# Antibody Fv designs against an asterid AB hydrolase-1 domain-containing protein

The target is an AB hydrolase-1 domain-containing protein from asterids, possibly one domain of it: MENIQHKYVEVRGLKLHVAEIETGPAVVFLHGFPEIWYSWRHQMIALSTAGFRAIAPDYRGYGLSEMPPEPEKTTFRDLIDDLLAILDSFGIPKVFSKFTA

The starting Fv, numbered sequentially along each chain: VH: DVQLQESGPSLVKPSQTLSLTCSVTGDSINSVFWSWIRKFPGNRLEYMGYVSDSGGTFYNPSLKSRISITRDTSKNQYYLDLNSVTTEDTATYYCANDFQDYWGQGTLVTVSA VL: DIVLTQSPATLSVTPGNSVSLSCRASQSINTVLHWYQQKSHESPRLLIKYAEERESGIPSRFSGSGSGTDFTLSINSVETEDFGMYFCQQTLRMPYTFGGGTKLEIK

This is the structural model for those sequences.
Amino acid sequence: MENIQHKYVEVRGLKLHVAEIETGPAVVFLHGFPEIWYSWRHQMIALSTAGFRAIAPDYRGYGLSEMPPEPEKTTFRDLIDDLLAILDSFGIPKVFSKFTA
Amino acid sequence: DVQLQESGPSLVKPSQTLSLTCSVTGDSINSVFWSWIRKFPGNRLEYMGYVSDSGGTFYNPSLKSRISITRDTSKNQYYLDLNSVTTEDTATYYCANDFQDYWGQGTLVTVSA
Amino acid sequence: DIVLTQSPATLSVTPGNSVSLSCRASQSINTVLHWYQQKSHESPRLLIKYAEERESGIPSRFSGSGSGTDFTLSINSVETEDFGMYFCQQTLRMPYTFGGGTKLEIK
């Protein structure tokens, strides 16, 4: 296993899992469906060797992230708000290019 | 590393509550949630649910409202309560960490009149 | 729930020969599939995570492959200590689910 670290961040009442490697300018990877952070493992390693900090969260109810109380009520806005809270927790500016799945 | 150990009664009567304790020891306890998993006679495994550090829970719908998983973080202990048991709840019960790379040794609980 | 179907239910093999165990998911789970070994009177032991990543300390004769719905655990040159039950598990979404198991036994 590469030097990918696993962290949990309290976000809007849920513990969300985040995979992270290295330090430096941050790049955030957003998984598609049905996926988890693991889909980005190779890209994360490649970017880390170029001196970037790579961050890949699991969305609420996926992988190692907590299941919300009413998962059927999860909206796209919930996912955006979770991401913004994660970026705040990591001290990353809120203005980023949208990453397509 | 992390060590998990289940404890509790090995025999429970039908209609009673099955109560088990998972004790966690080790110098690096970084797991965020702890799970209960059981293995029935005939080698079928069932994921029962978890409790997280924040107190959040997940319970397998197959267990409906019969299951409760709680914790005492001051003791590093995690508890399983399964209400209204029947002989079909006879199984070996395991606790495991979030990545399930650490498991307890398992405890056989027999439900019998 | 995501159903995992393992086949065959029992696999008899002479030590030294190689085997493949199958796990099929009822819907795509990408690569979020793990393999466990369980010997009599022991707890499950994680062998392979994320379809292909061998856990630390697991012999190289164990390997995993697949994505989507079809997954395979391969054991090259089976040793006597390899006999026991093998389970696949998905952790893409709750409830996590296990396959029904394959018993690997001496021929």

Nothing here has been assayed; all structures and effects on binding are a model's predictions.

## Heavy-chain V32F + light-chain N30R

Per the model, binding after V32F + N30R falls far below that of the starting Fv, which remains the working design. Heavy-chain Val32 in CDR-H1 rests against target Tyr8 and Lys15, while light-chain Asn30 in CDR-L1 grazes target Pro34, Glu35 and Ser39. The variant cannot be placed reliably, so crowding by either larger side chain is only a guess.

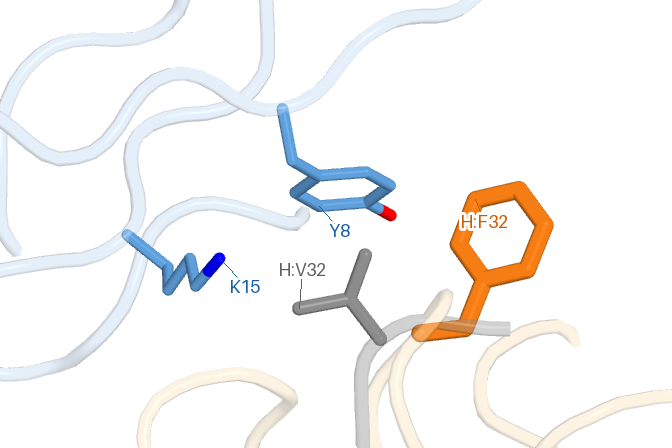
Heavy-chain V32F overlaid on the earlier pose, with the old side chain gray, the new one orange, and target Tyr8 and Lys15 blue. Dashes in these pictures mark polar contacts in a single prediction; some don't hold up in repeat predictions, and the text doesn't count them.

## Heavy-chain F99W

The F99W variant roughly keeps its predicted affinity. Either ring at this CDR-H3 position lies against target His6 and Leu64, suggesting that the larger indole fits but adds little. Phe99 stays.

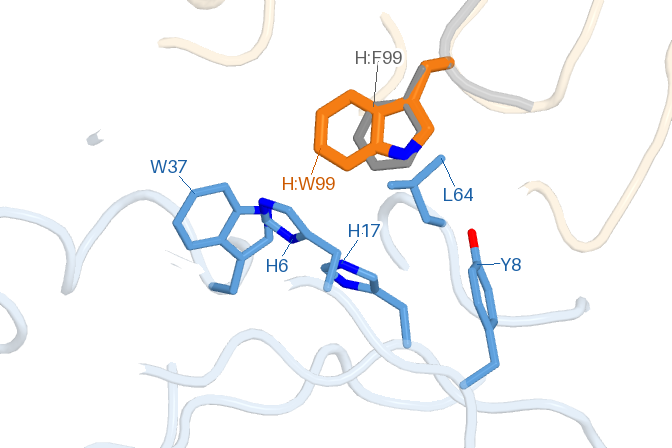
Heavy-chain F99W with target His6, Tyr8, His17, Trp37 and Leu64.

## Light-chain M94F + Y96Q

M94F + Y96Q is modelled as a severely compromised binder. In the working design's CDR-L3, Met94 touches target Met67, and Tyr96 hydrogen-bonds to the backbone of target Gly63. With no trustworthy structure for the pair, the loss cannot be traced to either swap.

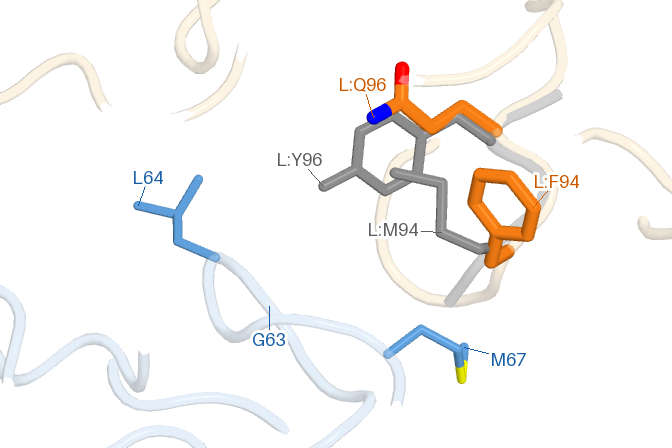
Light-chain M94F + Y96Q with target Gly63, Leu64 and Met67.

## Light-chain E53K

E53K is expected to lower affinity for the target. Glu53 in CDR-L2 lies against target Met1 and hydrogen-bonds to target Tyr38. The new pose is uncertain, but lysine cannot accept a hydrogen bond as glutamate does, which may explain the decline.

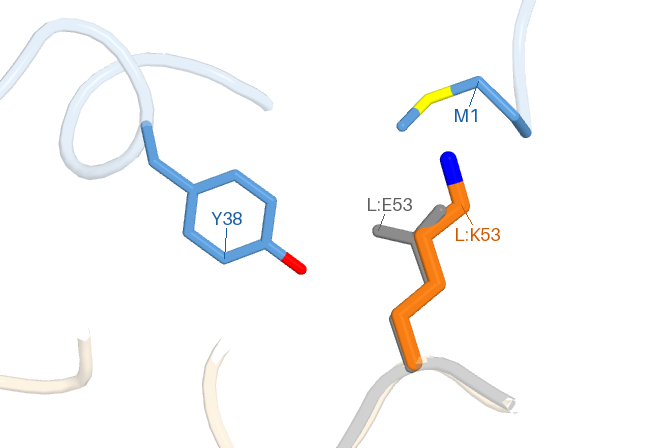
Light-chain E53K overlaid on the earlier pose, with target Met1 and Tyr38.

## Light-chain R93K + Y96W

When R93K + Y96W is applied, binding is predicted to weaken. Arg93 in CDR-L3 hydrogen-bonds to target Tyr62 and the Gly61 backbone, and also leans on that tyrosine. Lysine may not reproduce this network, and tryptophan may forfeit the bond from Tyr96 to target Gly63, but no dependable pose settles the question.

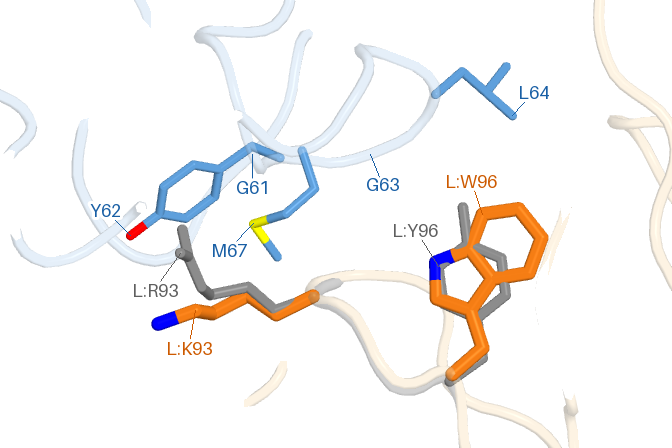
Light-chain R93K + Y96W with target Gly61, Tyr62, Gly63, Leu64 and Met67.

## Light-chain L92R

In silico, the L92R variant's affinity declines sharply relative to the working design. Leu92 nestles against target Pro34, Glu35 and Tyr62, and its backbone hydrogen-bonds to that of target Gly63. The arginine's placement is unresolved, but a long, charged chain probably suits this niche poorly, despite the nearby glutamate.

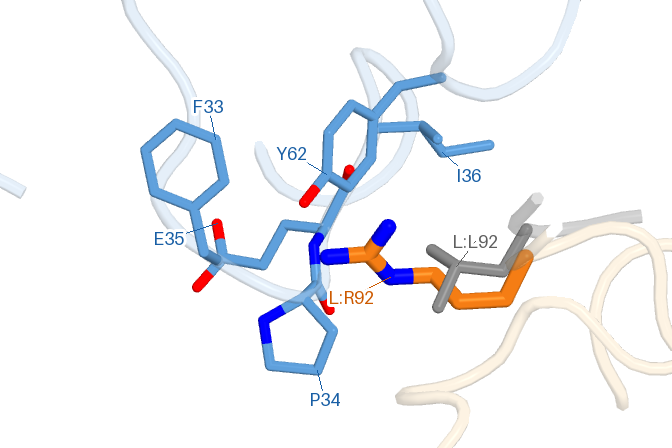
Light-chain L92R overlaid on the earlier pose, with target Pro34, Glu35, Ile36 and Tyr62.

## Light-chain T31A + R93K

Per the model, binding after T31A + R93K moves steeply downward. Thr31 in CDR-L1 only brushes target Tyr38, and the variant has no reliable pose. R93K has now appeared in two weaker designs, which suggests that arginine matters, though neither isolates it.

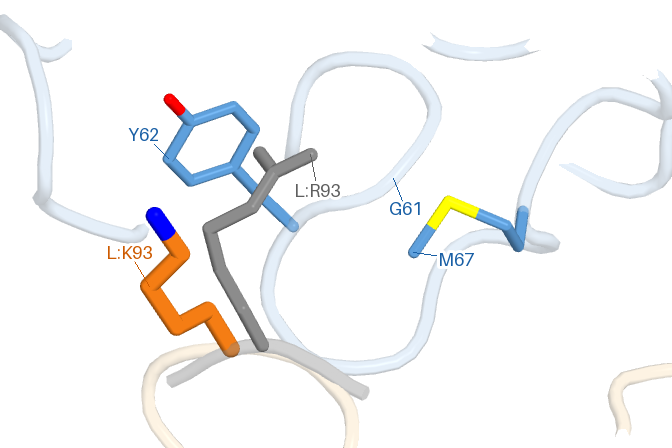
Light-chain R93K with target Gly61, Tyr62 and Met67.

## Light-chain T91V + Y96K

The T91V + Y96K variant gains a great deal of predicted affinity and becomes the working design. Val91, like the threonine before it, just skims target Gly63. Lys96 gives up the tyrosine's bond to that residue and finds no lasting target partner.

Heavy-chain contacts shift too: Phe33 leaves target Leu64 for Tyr8, Lys15 and Glu66, Val32 releases target Lys15, and Ser52 loses its hydrogen bond to target Glu66. The local contacts do not explain the gain. A reseated heavy chain might, but neither swap can be credited alone.

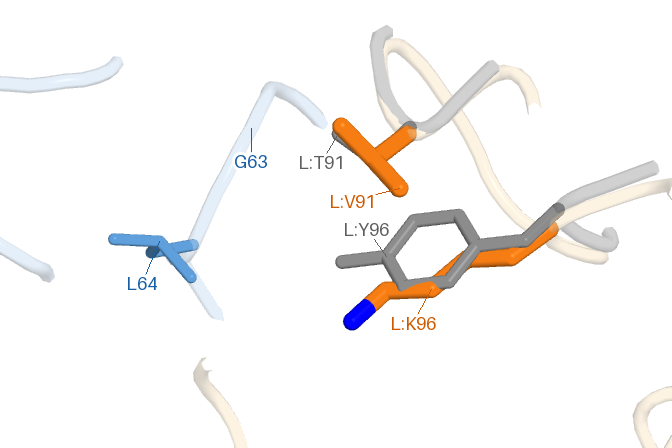
Light-chain T91V + Y96K with target Gly63 and Leu64.

## Heavy-chain V32I

V32I behaves in the model as a much poorer binder. Isoleucine keeps valine's contact with target Tyr8 and also reaches Lys15, but heavy-chain Ser54 loses a hydrogen bond to target Glu10. The extra bulk may nudge neighbouring loops out of place.

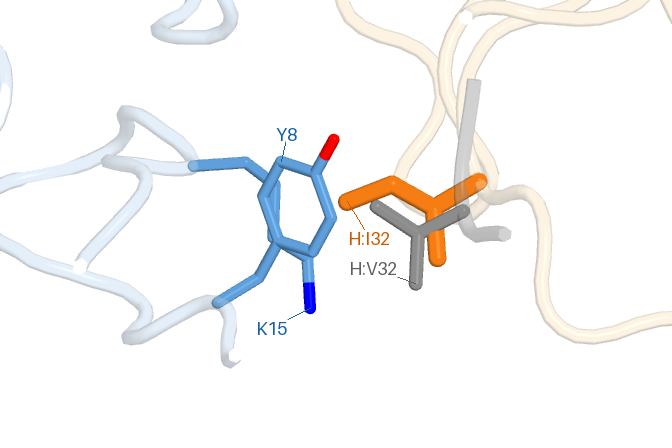
Heavy-chain V32I with target Tyr8 and Lys15.

## Heavy-chain V32I + Y50I

V32I + Y50I is expected to lower affinity greatly. Tyr50 in CDR-H2 touches target Glu66 and hydrogen-bonds to the Met67 backbone, a bond isoleucine's side chain cannot make. The new contacts are uncertain, and because V32I is costly alone, the share due to Y50I is unknown.

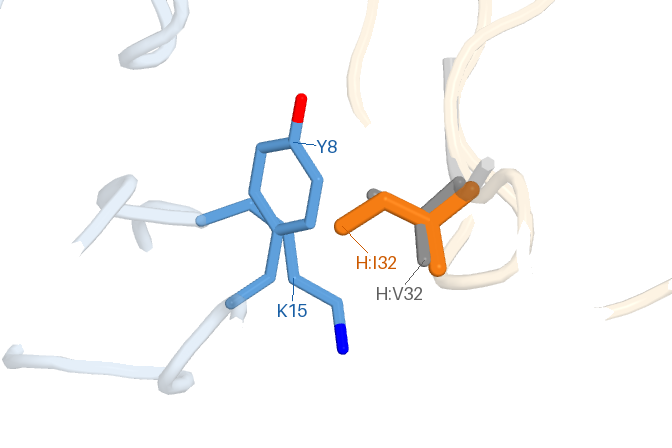
Heavy-chain V32I overlaid on the earlier pose, with target Tyr8 and Lys15.

## Heavy-chain G56R

With G56R, modelled binding strengthens, and the swap joins the working design. Gly56 in CDR-H2 hardly reaches target Glu66. Arginine lies along that residue, forms salt bridges with both it and target Glu10, and hydrogen-bonds to the backbone of target Gly13. Placing a long cation between two acids apparently outweighs the contact that heavy-chain Tyr50 loses with target Glu66.

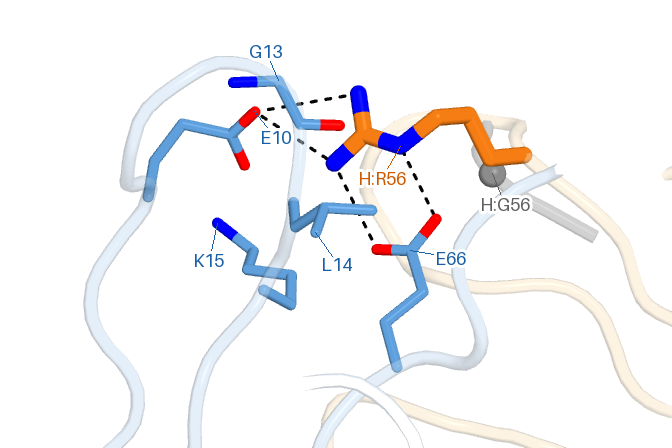
Heavy-chain G56R with target Glu10, Gly13, Leu14, Lys15 and Glu66.

## Heavy-chain D98E + F99L

In silico, affinity with D98E + F99L drops far below that of the working design. In CDR-H3, Asp98 hydrogen-bonds to target Tyr8, whereas the longer Glu98 holds no stable contact. Leu99 loses target His6 and merely grazes Leu64. Heavy-chain Ser54 also lets go of target Glu10, and light-chain Arg93 stops packing against target Gly61. Both the acid's length and the ring's breadth may matter.

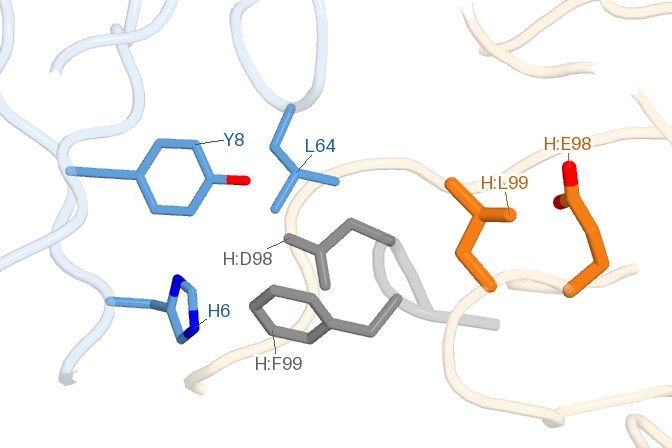
Heavy-chain D98E + F99L with target His6, Tyr8 and Leu64.

## Heavy-chain S54A + light-chain M94Q

S54A + M94Q is modelled as an improved binder, and both swaps enter the working design. Heavy-chain Ala54 gives up serine's hydrogen bond to target Glu10, only brushing it and Lys15. Light-chain Gln94 rests on target Met67 as methionine did, while neighbouring Arg93 loses its packing against target Gly61. These contacts do not explain the gain or show which swap supplies it.

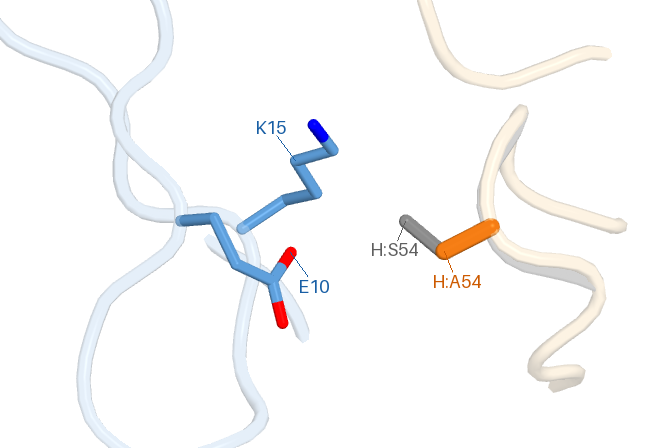
Heavy-chain S54A with target Glu10 and Lys15.

## Light-chain N30F

N30F is expected to cut affinity sharply. Phenylalanine presses on target Pro34 and Glu35, which asparagine only skims, and light-chain Tyr50 picks up target Trp37. However, light-chain Leu92 loses target Tyr62, and neighbouring Arg93 loses its bond to the target Gly61 backbone. The new packing seems to come at the expense of more valuable CDR-L3 contacts.

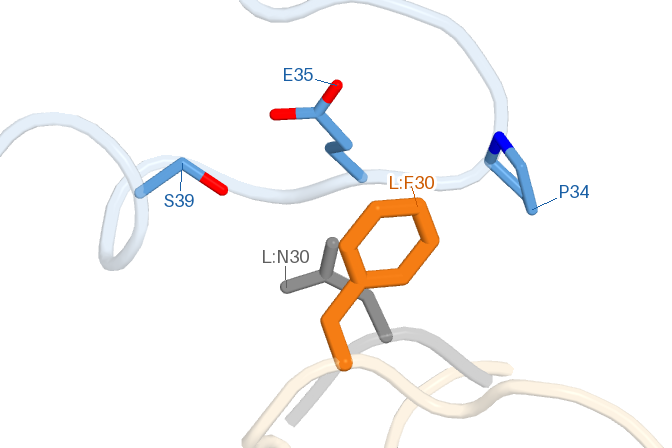
Light-chain N30F with target Pro34, Glu35 and Ser39.

## Light-chain I29T + R93Y

When I29T + R93Y is applied, predicted binding weakens greatly. Thr29 loses isoleucine's faint touch on target Pro34, and Tyr93 settles on that proline in place of arginine's contacts with target Gly61 and Tyr62. Light-chain Asn30 gains a hydrogen bond to the proline's backbone, but light-chain Leu92 loses both target Tyr62 and its backbone bond to target Gly63. Again, CDR-L3 appears to loosen from this target loop.

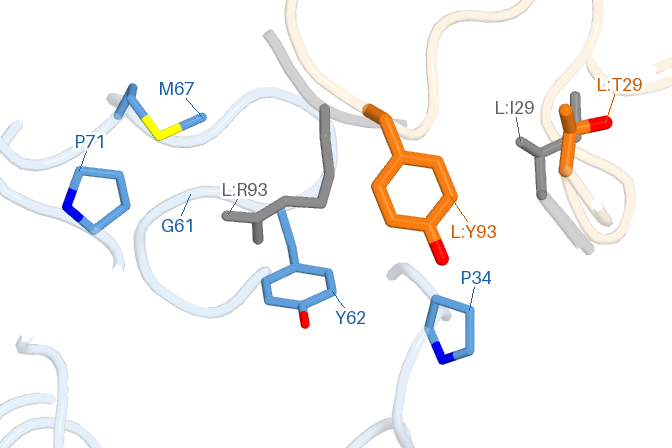
Light-chain I29T + R93Y with target Pro34, Gly61, Tyr62, Met67 and Pro71.

## Heavy-chain F33E + light-chain Y50N

Computed affinity for F33E + Y50N declines steeply. Heavy-chain Phe33 covers target Tyr8, Lys15 and Glu66, and light-chain Tyr50 in CDR-L2 covers target Ile36 and Tyr38. The variant cannot be positioned with confidence. Losing either ring could hurt, as could placing an acid near target Glu66.

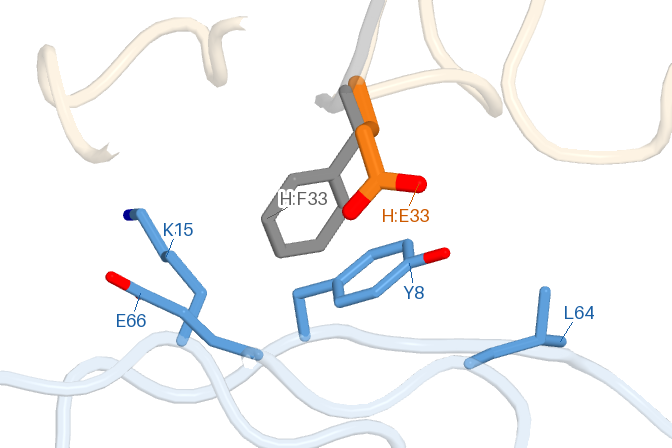
Heavy-chain F33E overlaid on the earlier pose, with target Tyr8, Lys15, Leu64 and Glu66.

## Heavy-chain F33H

Per the model, binding after F33H moves downward. Histidine keeps target Tyr8 and Glu66 and hydrogen-bonds to the latter, but loses Lys15. Heavy-chain Tyr50 and Ser52 regain contacts with target Glu66, and heavy-chain Arg56 reaches target Leu14. These additions apparently fail to make up for the larger, nonpolar phenyl ring.

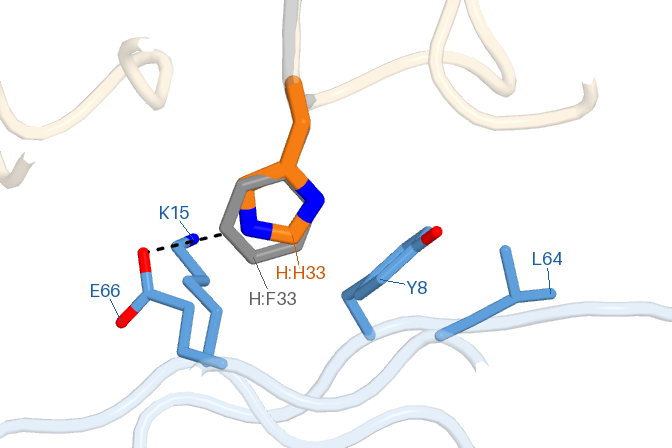
Heavy-chain F33H with target Tyr8, Lys15, Leu64 and Glu66.

## Heavy-chain S54A + G56R with light-chain T91V + M94Q + Y96K

The best design carries these swaps and is predicted to bind far better than the start, with a confidently modelled interface.

Its sequence: VH: DVQLQESGPSLVKPSQTLSLTCSVTGDSINSVFWSWIRKFPGNRLEYMGYVSDAGRTFYNPSLKSRISITRDTSKNQYYLDLNSVTTEDTATYYCANDFQDYWGQGTLVTVSA VL: DIVLTQSPATLSVTPGNSVSLSCRASQSINTVLHWYQQKSHESPRLLIKYAEERESGIPSRFSGSGSGTDFTLSINSVETEDFGMYFCQQVLRQPKTFGGGTKLEIK

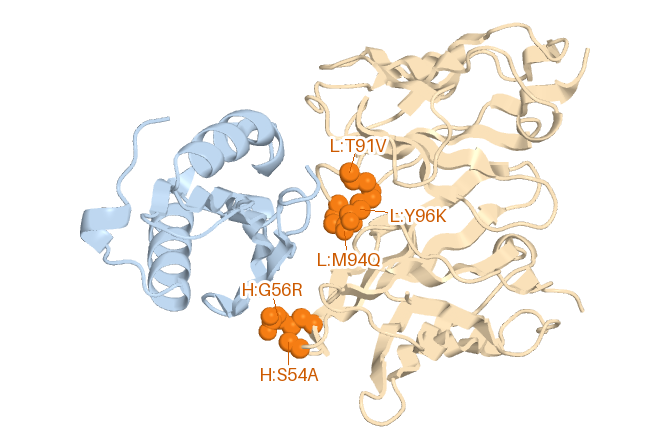
The final complex, with the target pale blue, the binder pale orange and side chains that differ from the start as orange spheres.

## What the predictions favor

On the heavy chain, the predictions favor Arg56 between target Glu10 and Glu66, the only gain traced to a single swap. They favor compact Val32 and nonpolar, aromatic Phe33 at target Tyr8, and tolerate phenylalanine or tryptophan at heavy-chain position 99, against target His6 and Leu64. Heavy-chain Asp98 bonds to target Tyr8, heavy-chain Asp53 forms a salt bridge with target Lys15, and heavy-chain Tyr50 and Phe58 hold target Met67.

On the light chain, they favor Leu92 and Arg93 along the target's Gly61 to Gly63 loop. In CDR-L2, aromatic Tyr50 and acidic Glu53 meet target Tyr38, and light-chain Glu52 pairs with target Arg41. Light-chain T91V + Y96K is supported only as a pair, as is heavy-chain S54A + light-chain M94Q.

The predictions disfavor extra bulk at heavy-chain position 32 or light-chain position 30, and positive charge at light-chain position 53 or 92. New contacts appear to be a poor trade when they loosen CDR-L3's hold on the target backbone.